# Trp56 and its neighbours: a minibinder against a cyanobacterial metal-binding protein

Let's begin with a tryptophan. It sits in a loop of our target, a metal-binding protein from Cyanophyceae, and offers its broad indole ring beside a set of strands rich in hydrophobic side chains.

Here is the target: MSKHILFVCKSCNSVHSDGIDYEKAEGTVLLNQLLNLYQNWSHQDELDIHPIGCLWTCSRPCSVAFSGTNKATYLFTKVPAAAAAALLQFSQLYLASKDGNIPWKQFPEVLQSAEVAKIPSV

And here is our starting minibinder, 65 residues long: SAAGQLRAILNVLEEARQTSSPERRRAINRVARAMKVLYEAMPGRPDTPEIRALVREVERRLRQQ

Folding the sequences together gives this model.
Amino acid sequence: MSKHILFVCKSCNSVHSDGIDYEKAEGTVLLNQLLNLYQNWSHQDELDIHPIGCLWTCSRPCSVAFSGTNKATYLFTKVPAAAAAALLQFSQLYLASKDGNIPWKQFPEVLQSAEVAKIPSV
Amino acid sequence: SAAGQLRAILNVLEEARQTSSPERRRAINRVARAMKVLYEAMPGRPDTPEIRALVREVERRLRQQ
């Protein structure tokens, strides 16, 4: 099993005026696009993509989290459903980092405006 | 809502508890800690008995990991 995990909230934007509809959920759209790109991604053996329940309020576009052994943990909110490629770009930076600390200026542009929470590894 | 977000943290903590892989369980627990950090950064959080009880329960579970 990979020591690095990208958690994807599959339920983001799943609540609508007529109930829950996962087919329209931006979290599910993001997850599917991620899995499509991941299938031929050169680092797929180094990262698990793990669907998870709600990470933040579902009224905002997608939430994701990066976790790795002895690395900082990141939680991004307001991640656009179209951001799958950017998440894999960040994943490469995260895998290559020694301790998970990535300078904000190195974030893919779409993630620079995403709300982030960061927990140091120690 | 604040209560809704705190319950989401508790749900993630419960998913971690039910996860058999120790490494994956620790990863899920780290995500719950990140969710709490983001919660604590929110402006205008209510300070009601319900919210205080939920915060205490989240903190209790995080300490017991």

That tryptophan is the target's Trp56. The binder's first helix meets its loop, while the second lies across the strands, over target Phe7, Leu75 and Ile119. Every complex here is a model, and every binding outcome a prediction drawn from such models. We compare each variant with the current lead, initially the starting design.

## Q5I

Q5I, in the first helix, is predicted to weaken binding. Binder Gln5 rests against target Trp56 and hydrogen-bonds to the backbone on either side, at Leu55 and Thr57. Isoleucine keeps the ring contact but has no polar group for those bonds, which probably explains the loss.

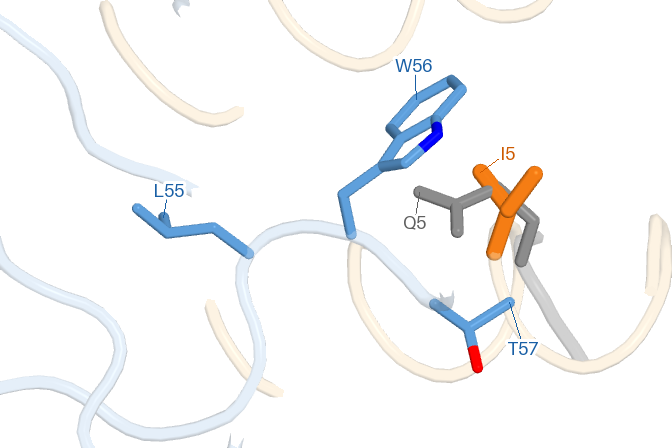
Q5I beside target Leu55, Trp56 and Thr57, with the old side chain in gray, the new one in orange and target residues in blue. Throughout, dashed lines are the polar contacts of just the one model drawn; only those that persist from model to model count as bonds in the text.

## E15F

Further along that helix, E15F also weakens predicted binding. Binder Glu15 lies against target Ile52, so a hydrophobic replacement might seem reasonable. But the model cannot place the phenylalanine reliably, and the cause stays open.

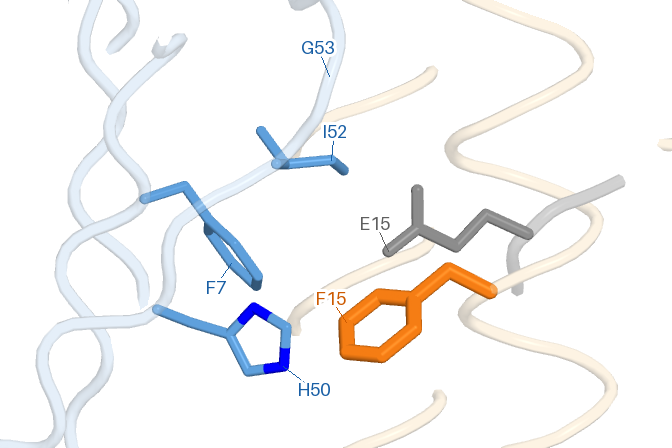
E15F with target Phe7, His50, Ile52 and Gly53.

## Q5V

With Q5V, binding is predicted to weaken. Valine touches target Trp56 but, like isoleucine, cannot hydrogen-bond to the loop through its side chain. Elsewhere, binder Ala27 gains target Ile5, while binder Met35 loses target Leu75.

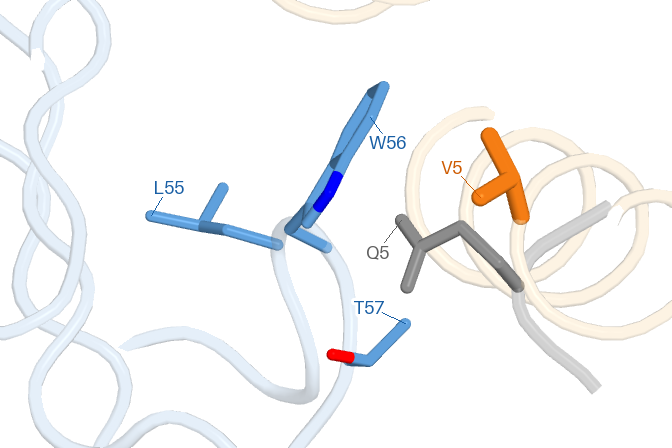
Q5V beside target Leu55, Trp56 and Thr57.

## E15K+M35R

The pair E15K+M35R is predicted to weaken binding. Binder Lys15 only grazes target Ile52. In the second helix, Met35 covers target Leu55 and Leu75, whereas arginine keeps only Leu75. New contacts appear elsewhere, but binder Gln5 loses its bond to target Thr57. A charge among leucines is plausibly costly, though we cannot separate the two mutations.

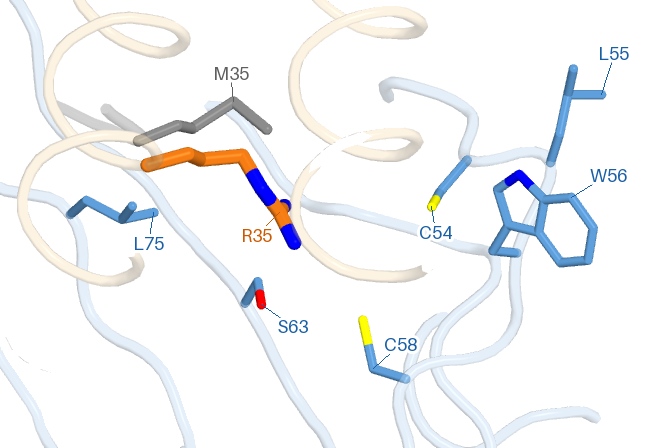
M35R among target Cys54, Leu55, Trp56, Cys58, Ser63 and Leu75.

## Q5A

Shortening the side chain with Q5A weakens computed binding. Even alanine reaches target Trp56, so touching the ring seems insufficient. All three aliphatic replacements give up glutamine's hydrogen bonds.

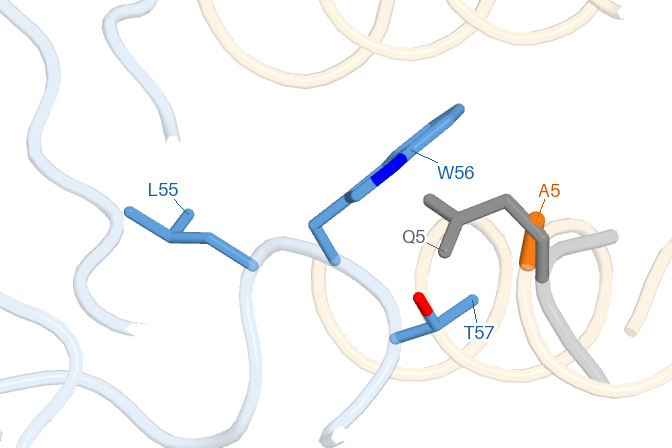
Q5A beside target Leu55, Trp56 and Thr57.

## Q5V+E15G

Combining two first-helix mutations, Q5V+E15G is expected to weaken binding. Neither new residue has a dependable position in the model. Valine is already unfavorable alone, and glycine may destabilize the helix, but its share is unknown.

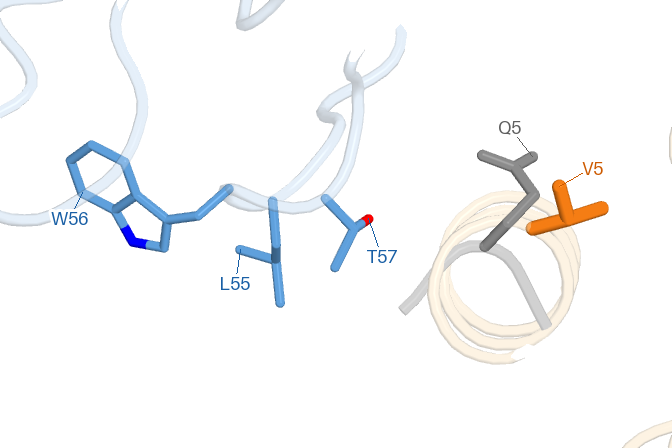
Q5V, from the double variant, with target Leu55, Trp56 and Thr57.

## Q5H

Q5H leaves predicted binding about the same. Histidine meets target Trp56 without the backbone bonds, so those bonds are not indispensable. Its polar ring may suit the loop better than an aliphatic group does. Changes elsewhere may also compensate: binder Arg30 trades target Ser67 for Thr73 and the Pro120 backbone, and binder Arg33 reaches target Ile119. We keep glutamine.

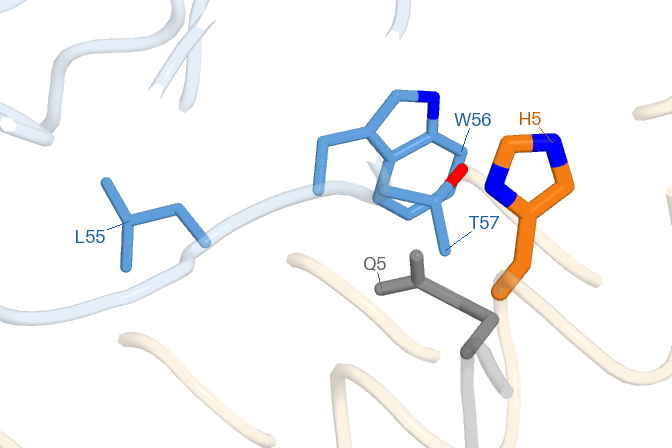
Q5H beside target Leu55, Trp56 and Thr57.

## V31S

In the middle of the second helix, V31S is predicted to weaken binding sharply. Binder Val31 sits against target Phe7 and Ala65. Serine cannot be placed with confidence, but a smaller, polar side chain would presumably leave this hydrophobic patch poorly filled.

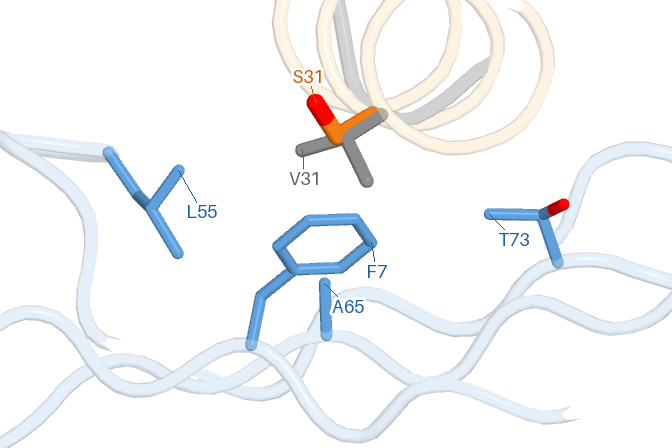
V31S laid onto the earlier design's pose, with target Phe7, Leu55, Ala65 and Thr73.

## A34S

One turn on, A34S weakens modelled binding. Binder Ala34 touches target Leu75; serine instead contacts Ile119 and hydrogen-bonds to Thr73. Among other shifts, binder Met35 also loses target Leu75, and binder Gln5 loses target Thr57. The new bond apparently does not repay the cost of burying a hydroxyl and disturbing the packing.

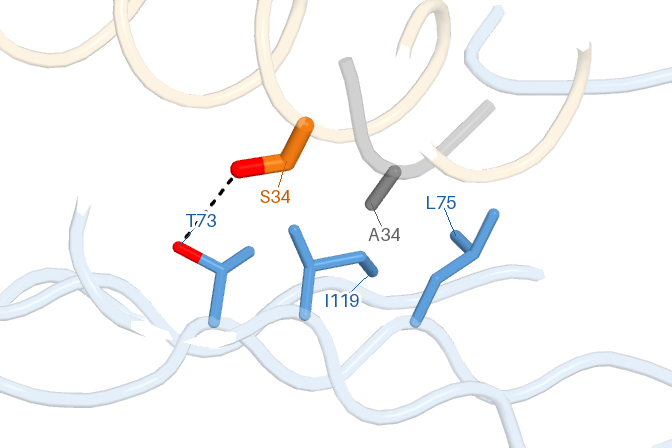
A34S with target Thr73, Leu75 and Ile119.

## L38M

L38M is predicted to strengthen binding. Late in the second helix, binder Leu38 contacts target Trp56, Leu75, Glu115 and Ala117. Methionine keeps them all and adds Thr77 and Val116, while binder Arg33 picks up target Ile119. The longer, flexible chain probably follows the strand surface more closely. This variant becomes the current lead.

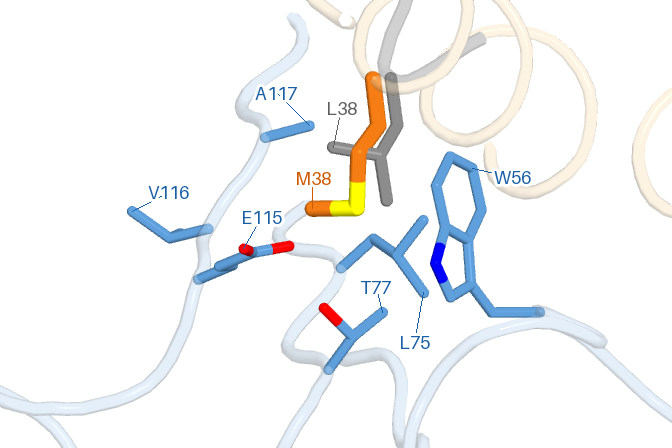
L38M among target Trp56, Leu75, Thr77, Glu115, Val116 and Ala117.

## S1D+R7V

Added to that lead, S1D+R7V weakens predicted binding. At the binder's tip, Ser1 brushes target Thr57 and aspartate brushes Cys58. Position 7, in the first helix, has no lasting target contact as either residue. The contacts do not explain this result.

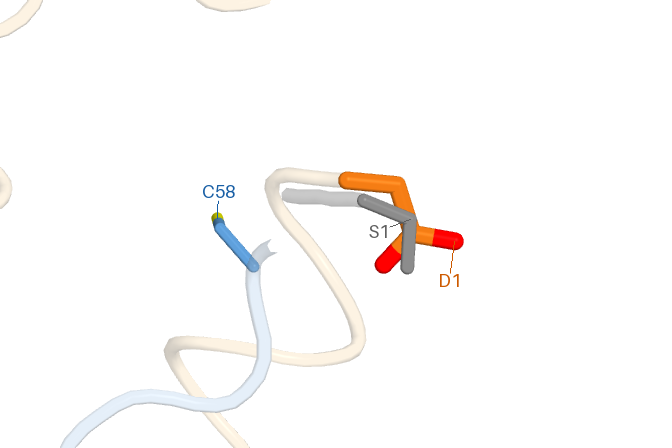
S1D near target Cys58.

## E15I

For E15I, the prediction is weaker binding. Though hydrophobic, isoleucine hardly reaches target Ile52, which glutamate lies against, and binder Gln5 loses a hydrogen bond to target Thr57. Glutamate's shape and polar tip may simply fit better here.

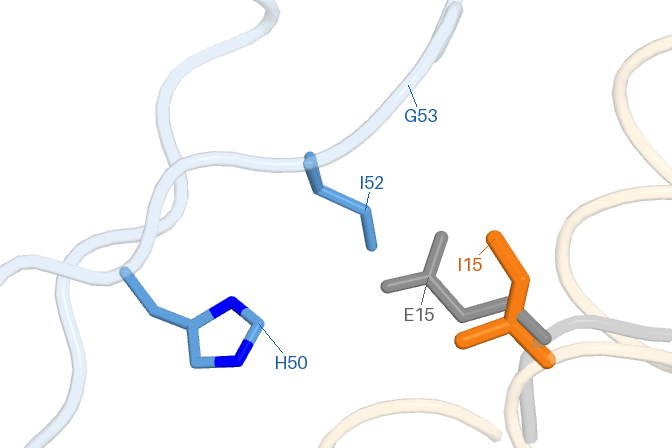
E15I with target His50, Ile52 and Gly53.

## R24W

Early in the second helix, R24W is predicted to weaken binding. Binder Arg24 lies along target Ile5 and His50, hydrogen-bonds to that histidine and forms a salt bridge with Asp48. Tryptophan touches all of these, plus target Met1 and Phe7, but makes neither polar interaction. Wider contact seems a poor exchange for charge pairing, and binder Met42 also loses target Trp56.

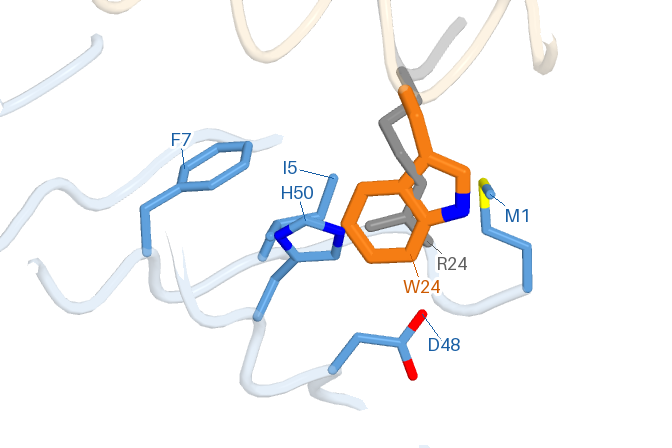
R24W among target Met1, Ile5, Phe7, Asp48 and His50.

## A34Y

A34Y greatly weakens computed binding. In the current lead, the methyl group of binder Ala34 fits against target Leu75 and Ile119. Tyrosine has no reliable placement; most likely its ring is too large for that space.

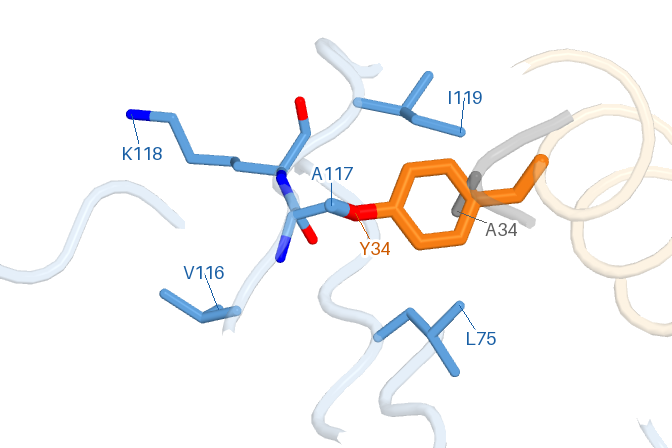
A34Y with target Leu75, Val116, Ala117, Lys118 and Ile119.

## E23I+R33L

Together, the second-helix mutations E23I+R33L are predicted to strengthen binding. Binder Glu23 gives up a hydrogen bond to target Thr69, and isoleucine only skims Thr69 and Ser2. Binder Leu33 keeps arginine's contact with target Ile119.

Meanwhile, binder Arg30 settles against target Ile119 and bonds to its backbone and that of Pro120, although binder Gln5 loses a bond to target Thr57. A better fit around Ile119 may explain the gain, but neither mutation can take the credit alone. Both join Met38 in the current lead.

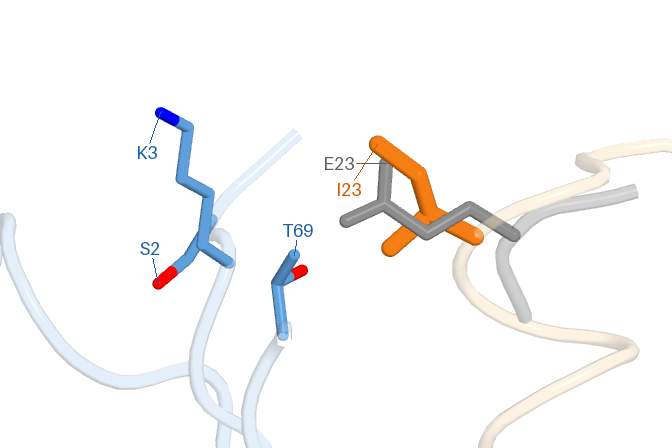
E23I near target Ser2, Lys3 and Thr69.

## Q5E

Q5E makes essentially no difference to predicted binding. In this lead, binder Gln5 touches target Trp56 and bonds to the Leu55 backbone. Glutamate exchanges those for a salt bridge with target Arg60, apparently an even trade. Glutamine stays.

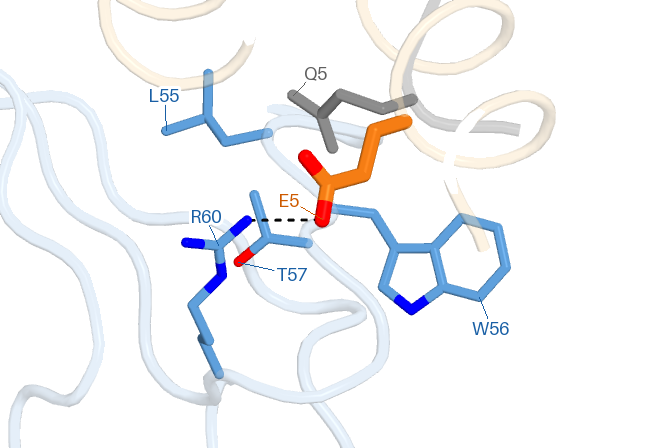
Q5E with target Leu55, Trp56, Thr57 and Arg60.

## I28L

With I28L, in the second helix, binding is predicted to strengthen. Both isomers contact target Phe7, and the visible gain lies elsewhere, in a hydrogen bond from binder Glu15 to target His50. Moving the branch point may let the helices settle better, and leucine generally favors helices more. The current lead takes this mutation.

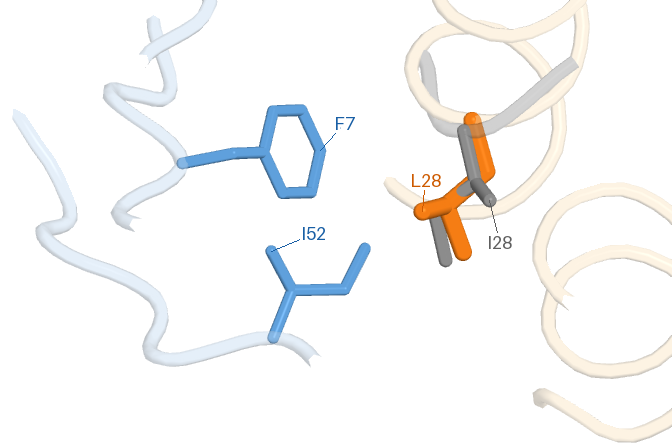
I28L with target Phe7 and Ile52.

## M38F

After M38F, predicted binding is roughly unchanged. Phenylalanine keeps methionine's strand contacts but loses target Trp56, and binder Gln5 loses its bonds to target Thr57. Binder Arg30 gains target Ser121, and binder Val37 shifts from target Ile119 to Ala117. These changes seem to balance, and we retain methionine.

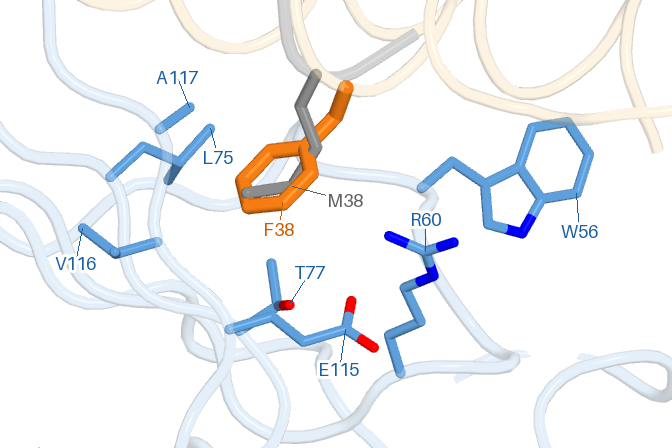
M38F among target Trp56, Arg60, Leu75, Thr77, Glu115, Val116 and Ala117.

## E23I+I28L+R33L+L38M

Our best design carries E23I+I28L+R33L+L38M. It is predicted to bind far more strongly than the start, and its interface is modelled with confidence.

Here is its sequence: SAAGQLRAILNVLEEARQTSSPIRRRALNRVALAMKVMYEAMPGRPDTPEIRALVREVERRLRQQ

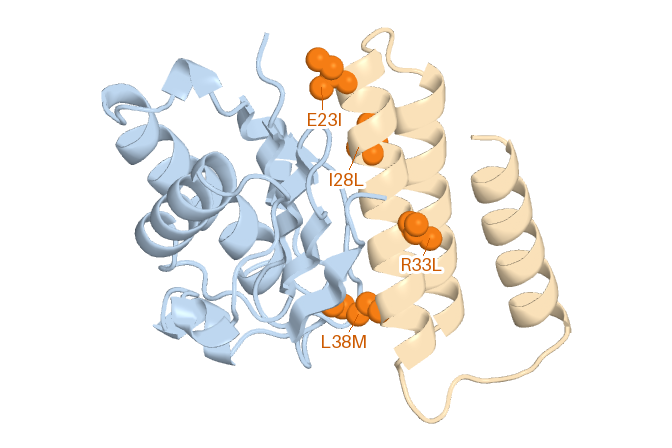
The whole final complex, with the target in pale blue, the binder in pale orange and the side chains of E23I+I28L+R33L+L38M as orange spheres.

## What this target wants

The predictions favor a closely fitted hydrophobic face on the binder's second helix. That means leucine at 28 and valine at 31 over target Phe7, a small alanine at 34 against target Leu75 and Ile119, and methionine or phenylalanine at 38, reaching target Thr77 and Val116. Methionine at 35, isoleucine at 23 and leucine at 33 also belong to the favored design, though the evidence for them comes only from paired mutations.

Around that face, the models prefer polar side chains: binder Arg24 paired with target Asp48, binder Glu15 beside target His50 and Ile52, and glutamine at 5 by the Trp56 loop, where histidine or glutamate does about as well.

The changes to avoid most, by these predictions, are a small polar residue at 31 and a bulky one at 34. Serine at 34 and hydrophobic replacements at 5, 15 or 24 are also unfavorable, even when they touch more of the target.